# Meeting an Exposed Strand on a Bartonella TusA-Family Protein

## The site and its chemical problem

Our target was a sulfurtransferase TusA family protein from Bartonella, and the site posed a mixed problem. An exposed strand offered backbone groups that wanted hydrogen-bonding partners. Its side chains alternated between greasy and polar, with acidic and basic residues close by. A binder had to satisfy the backbone, cover the greasy patches and match the charges, all at once. Every structure and every binding effect in this talk is a computed prediction; none was measured.

Target sequence: MRRLLRRQANHKQRNRSGNYLVVEKSFIYDLCGLKCPLVLLKARKKRHLLPNNITLVILSDDPLAPLDIANYCQHNNYDFKKRLENHIHHLFIIPRQNT

Starting binder, a nanobody: EVQLVESGGGLVQPGGSLRLSCAASGRTVSSYNMAWFRQAPGQEREFVAGILSRRGSPLYADSVRGRFTNSRDNSKNTLYLQMNSLRAEDTAVYYCAAIGGGDGGMNVYASEYYYWGQGTLVTVSS

Numbering runs sequentially along each chain, not by an antibody scheme. In the starting model, the binder's CDR3 ran along the target strand, with backbone pairing from Gly104 to Asp30, Met106 to Ile28 and Val108 to Ser26. From CDR2, Arg54 and Arg55 formed salt bridges with the target's Asp30. On the framework, Asp62 paired with target Arg83, and Arg65 with target Glu85.

## CDR2 and CDR3 along the strand

Trial 1 combined three replacements: S57N, D103S and V108N. S57N, D103S, V108N / the target: favorable, by prediction, and plainly so. All three entered the template. Val108 had packed on target Ser26 and Ile28. Asn108 kept the backbone pairing with Ser26, and its side chain added hydrogen bonds to the backbone of Glu24 and Ser26. Ser57 gave up a hydrogen bond to Asp30, and Asp103 a salt bridge with Lys46; their successors made only slight contacts. The pose also shifted, so the credit can't be divided. One inference is that a polar side chain suited the exposed backbone at 108.

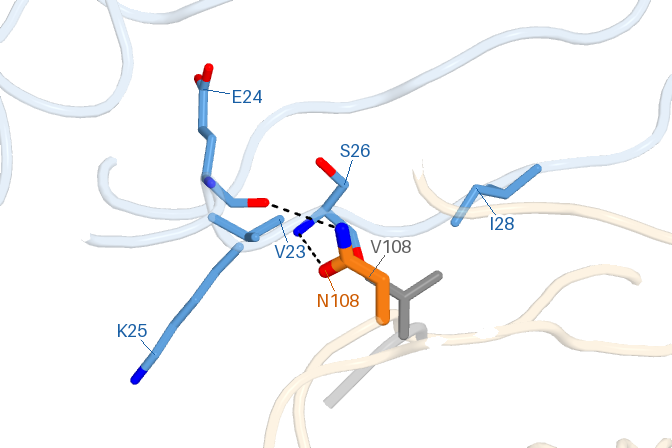
Close-up of V108N near target Glu24, Lys25, Ser26 and Ile28, with the old side chain gray, the new one orange and the target's residues blue. Throughout, dashed lines are the polar contacts of just the one model drawn; only those that persist from model to model count as bonds in the text.

Trial 2 made one replacement in CDR3, N108Y. Its predicted consequence for complex formation was a large loss, and the template kept Asn108. That asparagine had been hydrogen-bonded to the backbone of target Glu24 and Ser26 while resting on Lys25. With Tyr108, the model no longer placed the binder reliably, so there were no new contacts to trust. Tyrosine's bulky ring probably could not stand in for the compact amide.

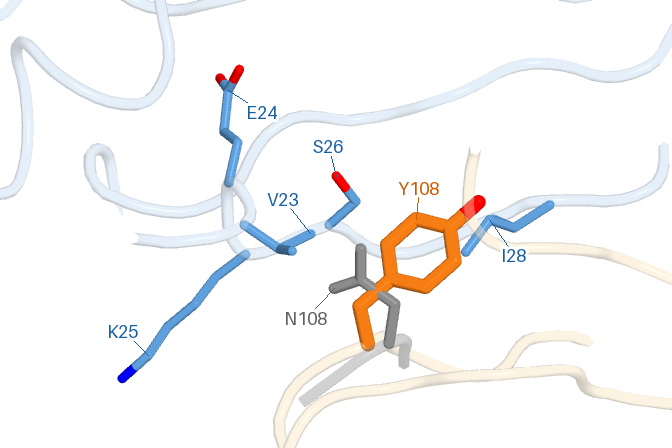
Close-up of N108Y, laid onto the earlier design's pose, near target Glu24, Lys25, Ser26 and Ile28.

Trial 3 moved to CDR2 with R54G. Scored R54G. Predicted verdict: neutral. The template stayed as it was, with Arg54. This arginine had formed a salt bridge with target Asp30 and a hydrogen bond to its backbone; Gly54 made no lasting contact. Arg55 next door also held a salt bridge to Asp30 in the template, so the charge match may have been partly redundant.

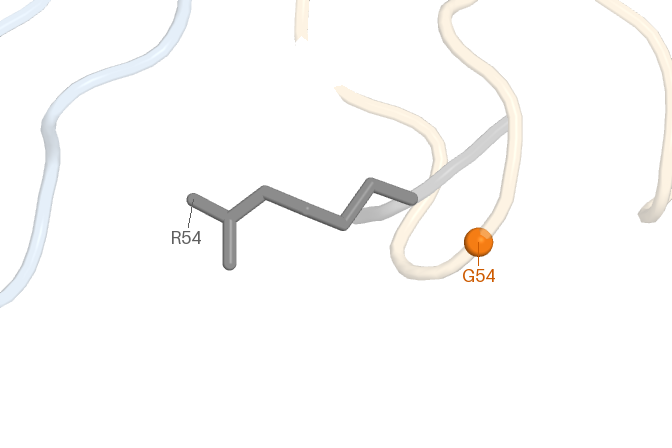
Close-up of R54G, with the old binder laid onto the new pose and no target residue close enough to be drawn.

## The CDR3 loop from 103 to 109

Trial 4 brought S103Y, N108S and Y109L together. S103Y, N108S, Y109L / the target: strongly unfavorable, as modelled. None was kept. Ser103 had only grazed target Phe27, Tyr29 and Lys46. Asn108 held the Glu24 and Ser26 backbone, and Tyr109 lay against Lys25 and Ile54. The altered loop had no dependable placement. Serine is shorter than asparagine and lacks its amide, which may have cost the contacts at 108, but the trio can't be separated.

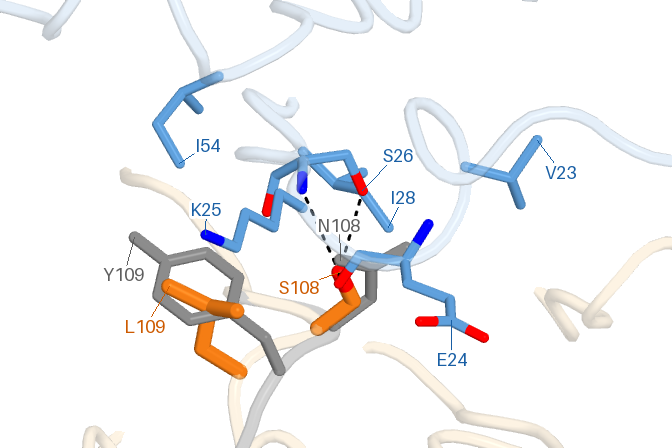
Close-up of N108S and Y109L near target Glu24, Lys25, Ser26 and Ile54.

Trial 5 tested S103T, G105L and Y109E. The predicted consequence for complex formation was a large loss, so the template was unchanged. Gly105 had come only lightly near target Phe27, Ile28 and Tyr29, while Tyr109 covered Lys25 and Ile54. A glutamate at 109 might look attractive opposite a lysine, yet the model lost its grip on the binding pose. Perhaps a charged group was a poor substitute for an aromatic ring beside Ile54, though the other two replacements may share the blame.

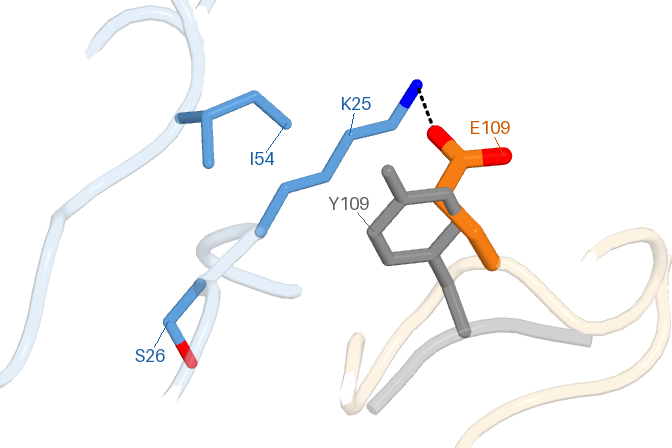
Close-up of Y109E near target Lys25, Ser26 and Ile54.

Trial 6 spanned both loops with N57F, G104V and M106E. Scored N57F, G104V, M106E. Predicted verdict: a large loss. The template held. Asn57 had touched target Asp30 and Leu59 only slightly, whereas Gly104 and Met106 paired through their backbones with Asp30 and Ile28. No trustworthy arrangement survived the change. Putting a negative charge at 106, beside greasy Ile28, is one plausible cause, but not an isolated one.

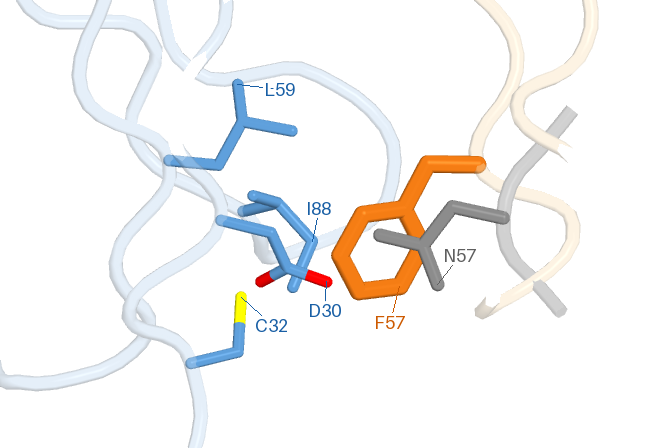
Close-up of N57F near target Asp30, Cys32, Leu59 and Ile88.

Trial 7 paired M106L with N108Y. M106L, N108Y / the target: strongly unfavorable, by prediction. Neither was carried forward. Met106 had offered its backbone to target Ile28, and Asn108 its amide to the backbone of Glu24 and Ser26. Again the pose could not be relied on. Since N108Y alone had already produced a large predicted loss, this trial said little about leucine at 106.

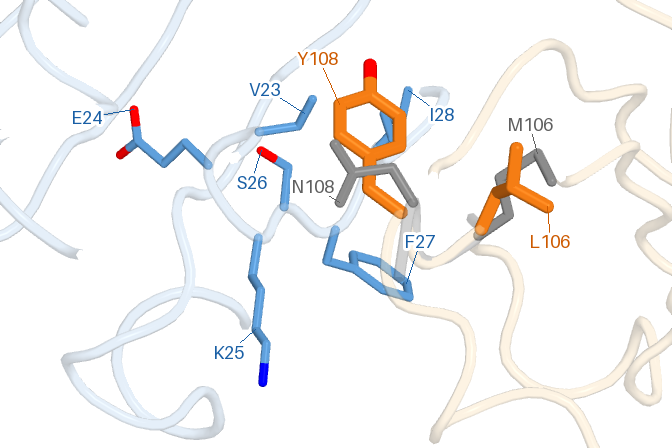
Close-up of N108Y and M106L, laid onto the earlier design's pose, near target Glu24, Ser26, Phe27 and Ile28.

## The CDR2 flank, and CDR3 again

Trial 8 joined L59F in CDR2 to G100R in CDR3. The predicted consequence for complex formation was a plain gain, and both replacements entered the template. Leu59 had packed on target Ile28 alone; Phe59 reached Ile28, Val57 and His90. Residue 100 made no lasting contact either as glycine or as arginine. Elsewhere, Leu52 moved from Asp30 to Ile28, Arg65 gained packing on Arg83, and Arg55 lost its salt bridge with Asp30. The larger aromatic surface at 59 is the likelier contributor, though G100R was never tested apart from it.

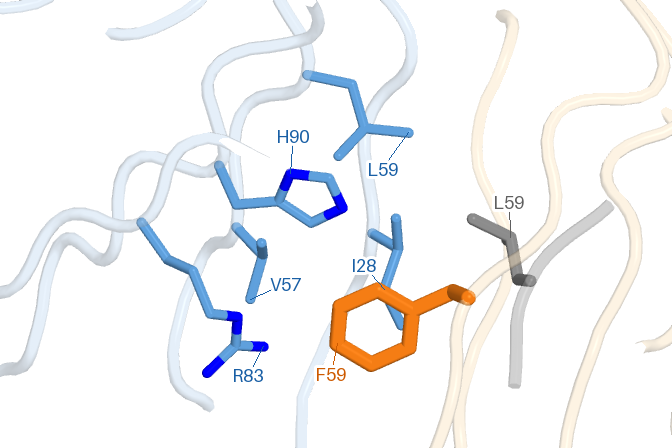
Close-up of L59F near target Ile28, Val57, Leu59, Arg83 and His90.

Trial 9 combined G105A and N108V. Scored G105A, N108V. Predicted verdict: a large loss. The template kept Gly105 and Asn108. The glycine had made light contact with target Phe27, Ile28 and Tyr29, and the asparagine had its usual hydrogen bonds to the Glu24 and Ser26 backbone. The new pair left no settled pose. Valine's side chain cannot form hydrogen bonds, which may explain part of the result; alanine's share is unknown.

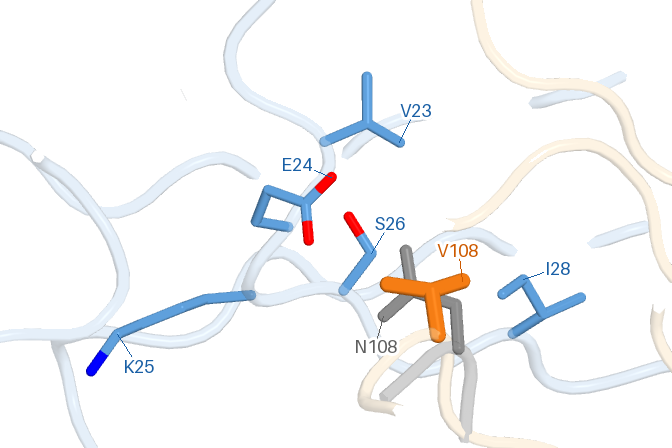
Close-up of N108V near target Glu24, Lys25, Ser26 and Ile28.

Trial 10 isolated position 108 with N108Q. N108Q / the target: strongly unfavorable, as computed. Asn108 remained. Glutamine carries the same amide on a chain one carbon longer, but the model could not settle on how it would sit against Glu24, Lys25 and Ser26. The inference is that length mattered here as well as polarity.

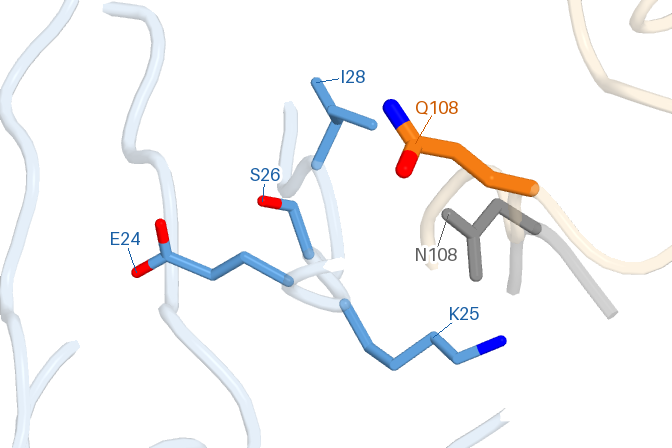
Close-up of N108Q near target Glu24, Lys25, Ser26 and Ile28.

## CDR2 at Asp30, and the middle of CDR3

Trial 11 repeated R54G on the newer template. Its predicted consequence for complex formation was no real difference, and Arg54 stayed. It had been hydrogen-bonded to the backbone of target Asp30 and Cys32, and Gly54 replaced none of that. Leu52 also lost packing on Ile28, and Arg55 lost packing on Cys32. The contact losses alone don't explain the neutral result; perhaps those contacts added little on balance.

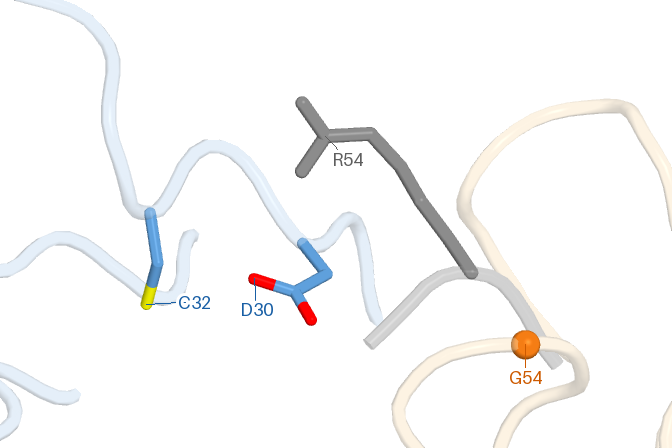
Close-up of R54G near target Asp30 and Cys32.

Trial 12 made R55I, F59L and M106E together. Scored R55I, F59L, M106E. Predicted verdict: a large loss. The template was left alone. Arg55 had packed on target Asp30 and Cys32, Phe59 on Ile28, Val57 and His90, and Met106 on Ile28 alongside its backbone pairing. The model gave no firm placement for the triple variant. Isoleucine has no charge to offer Asp30, one possible reason among three changes.

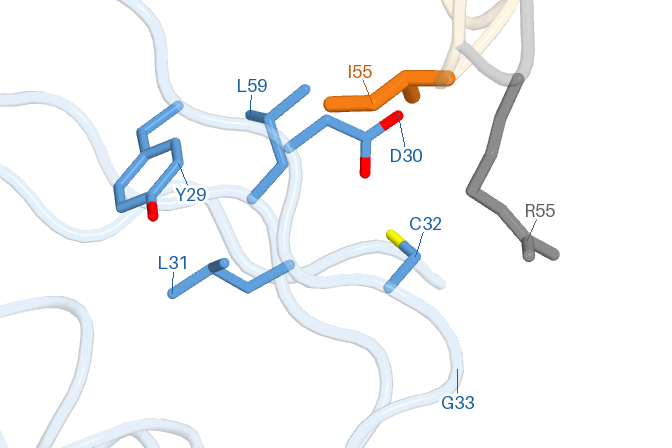
Close-up of R55I, laid onto the earlier design's pose, near target Tyr29, Asp30, Leu31 and Cys32.

Trial 13 combined S103H and G105P. S103H, G105P / the target: strongly unfavorable, in the model's estimate. Neither was adopted. Ser103 had brushed target Tyr29 and Lys46, and Gly105 sat lightly by Phe27, Ile28 and Tyr29, between two residues whose backbones paired with the strand. The binding arrangement became uncertain. Proline stiffens a backbone, which may have disturbed that pairing, but histidine's part was not isolated.

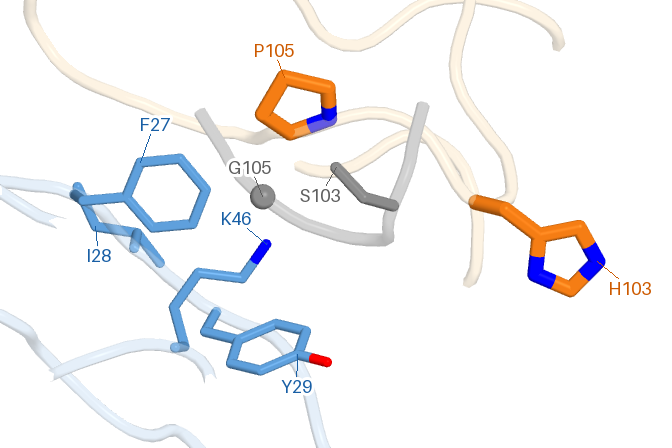
Close-up of G105P and S103H near target Phe27, Ile28, Tyr29 and Lys46.

## Beneath CDR2, and back to CDR3

Trial 14 made a single replacement, L52A. The predicted consequence for complex formation was a plain gain, and Ala52 joined the template. Leu52 had packed on target Ile28; Ala52 touched nothing steadily. Yet Arg55 regained its salt bridge with Asp30 and added a hydrogen bond to the backbone of Cys32, while losing its packing there. Asn57 also packed on Ile88. A smaller side chain may have given these neighbors room.

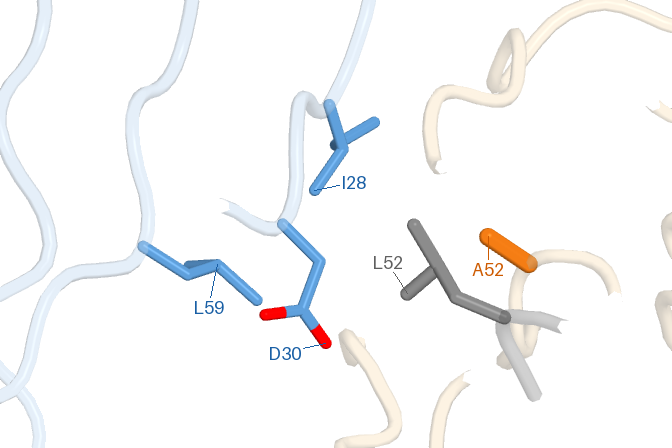
Close-up of L52A near target Ile28, Asp30 and Leu59.

Trial 15 returned to CDR3 with N108L. Scored N108L. Predicted verdict: a large loss. Asn108 stayed in the template. Leucine is close to asparagine in size but has no polar group to reach the backbone of target Glu24 and Ser26, a likely reason why the modelled pose became unreliable.

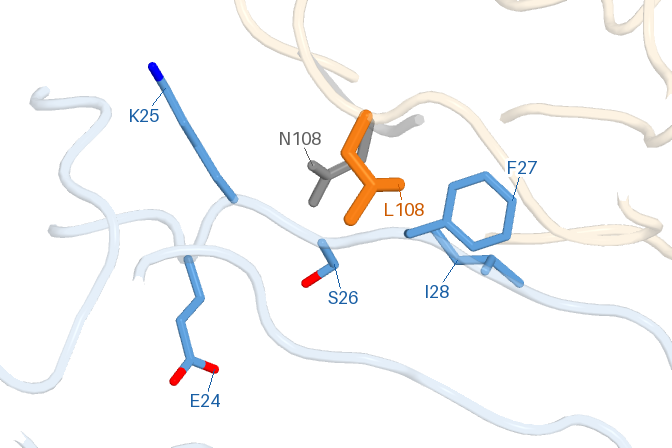
Close-up of N108L, laid onto the earlier design's pose, near target Glu24, Lys25, Ser26 and Ile28.

Trial 16 tested G105L alone. G105L / the target: unfavorable, by prediction, a plain loss rather than a large one. Gly105 was retained. Here the pose could be read: Leu105 packed on target Phe27, Tyr29 and Lys46, and Asn107 and Tyr109 gained packing on Phe27. In exchange, Asn108 lost packing on Lys25, and Tyr109 lost Ile54. The added greasy contact apparently did not repay the disturbance next door.

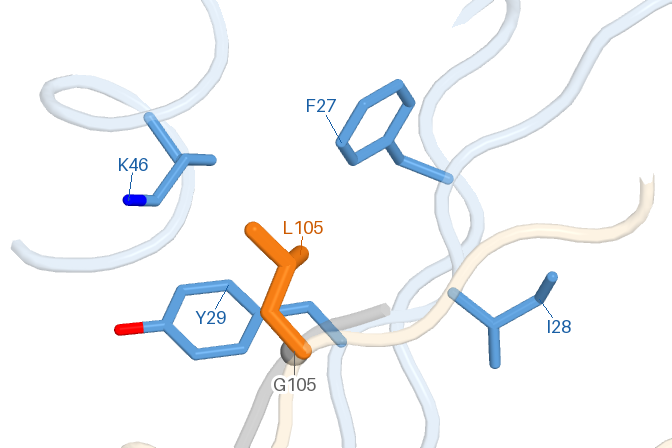
Close-up of G105L near target Phe27, Ile28, Tyr29 and Lys46.

The overall best was therefore the template from trial 14, carrying L52A, S57N, L59F, G100R, D103S and V108N. It was predicted to be far better than the start, with a confidently modelled interface.

Final design: EVQLVESGGGLVQPGGSLRLSCAASGRTVSSYNMAWFRQAPGQEREFVAGIASRRGNPFYADSVRGRFTNSRDNSKNTLYLQMNSLRAEDTAVYYCAAIRGGSGGMNNYASEYYYWGQGTLVTVSS

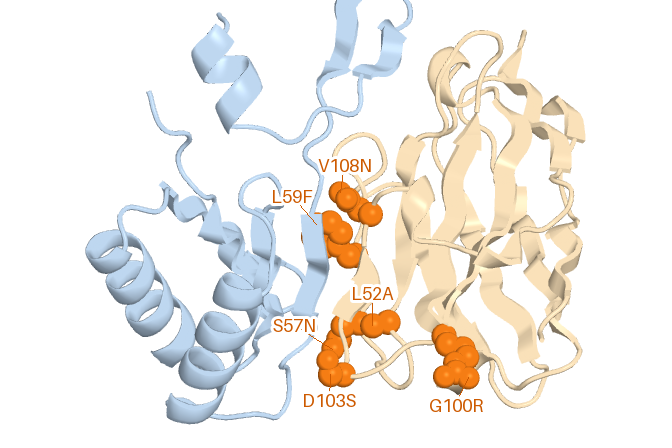
The whole final complex, with the target pale blue, the binder pale orange and the side chains that differ from the start as orange spheres.

## What this target wants from a binder

The predictions favored a CDR3 that paired with the strand through the backbones of Gly104, Met106 and Asn108. Position 108 gave the clearest lesson: a short amide side chain. Tyrosine, glutamine and leucine each failed there alone in the model, and serine and valine fared badly in company.

At 105, glycine was favored. Leucine alone was predicted to be worse, while alanine and proline were tried only in combinations. Tyr109, against Lys25 and Ile54, is best kept, though its replacements never stood alone. The same caution covers Gly104 and Met106.

In CDR2, the model favored a small residue at 52, a broad aromatic at 59 over Ile28, Val57 and His90, and an arginine at 55 facing Asp30. The evidence for 59 and 55 came from combined replacements. Position 54 looked tolerant, since glycine was neutral twice. Asp62 opposite Arg83, and Arg65 opposite Glu85, were never varied, but their charges match and seem sensible to keep.

What the predictions warned against was bulk at 105, any tested substitute for Asn108, and the assumption that more greasy contact always helps.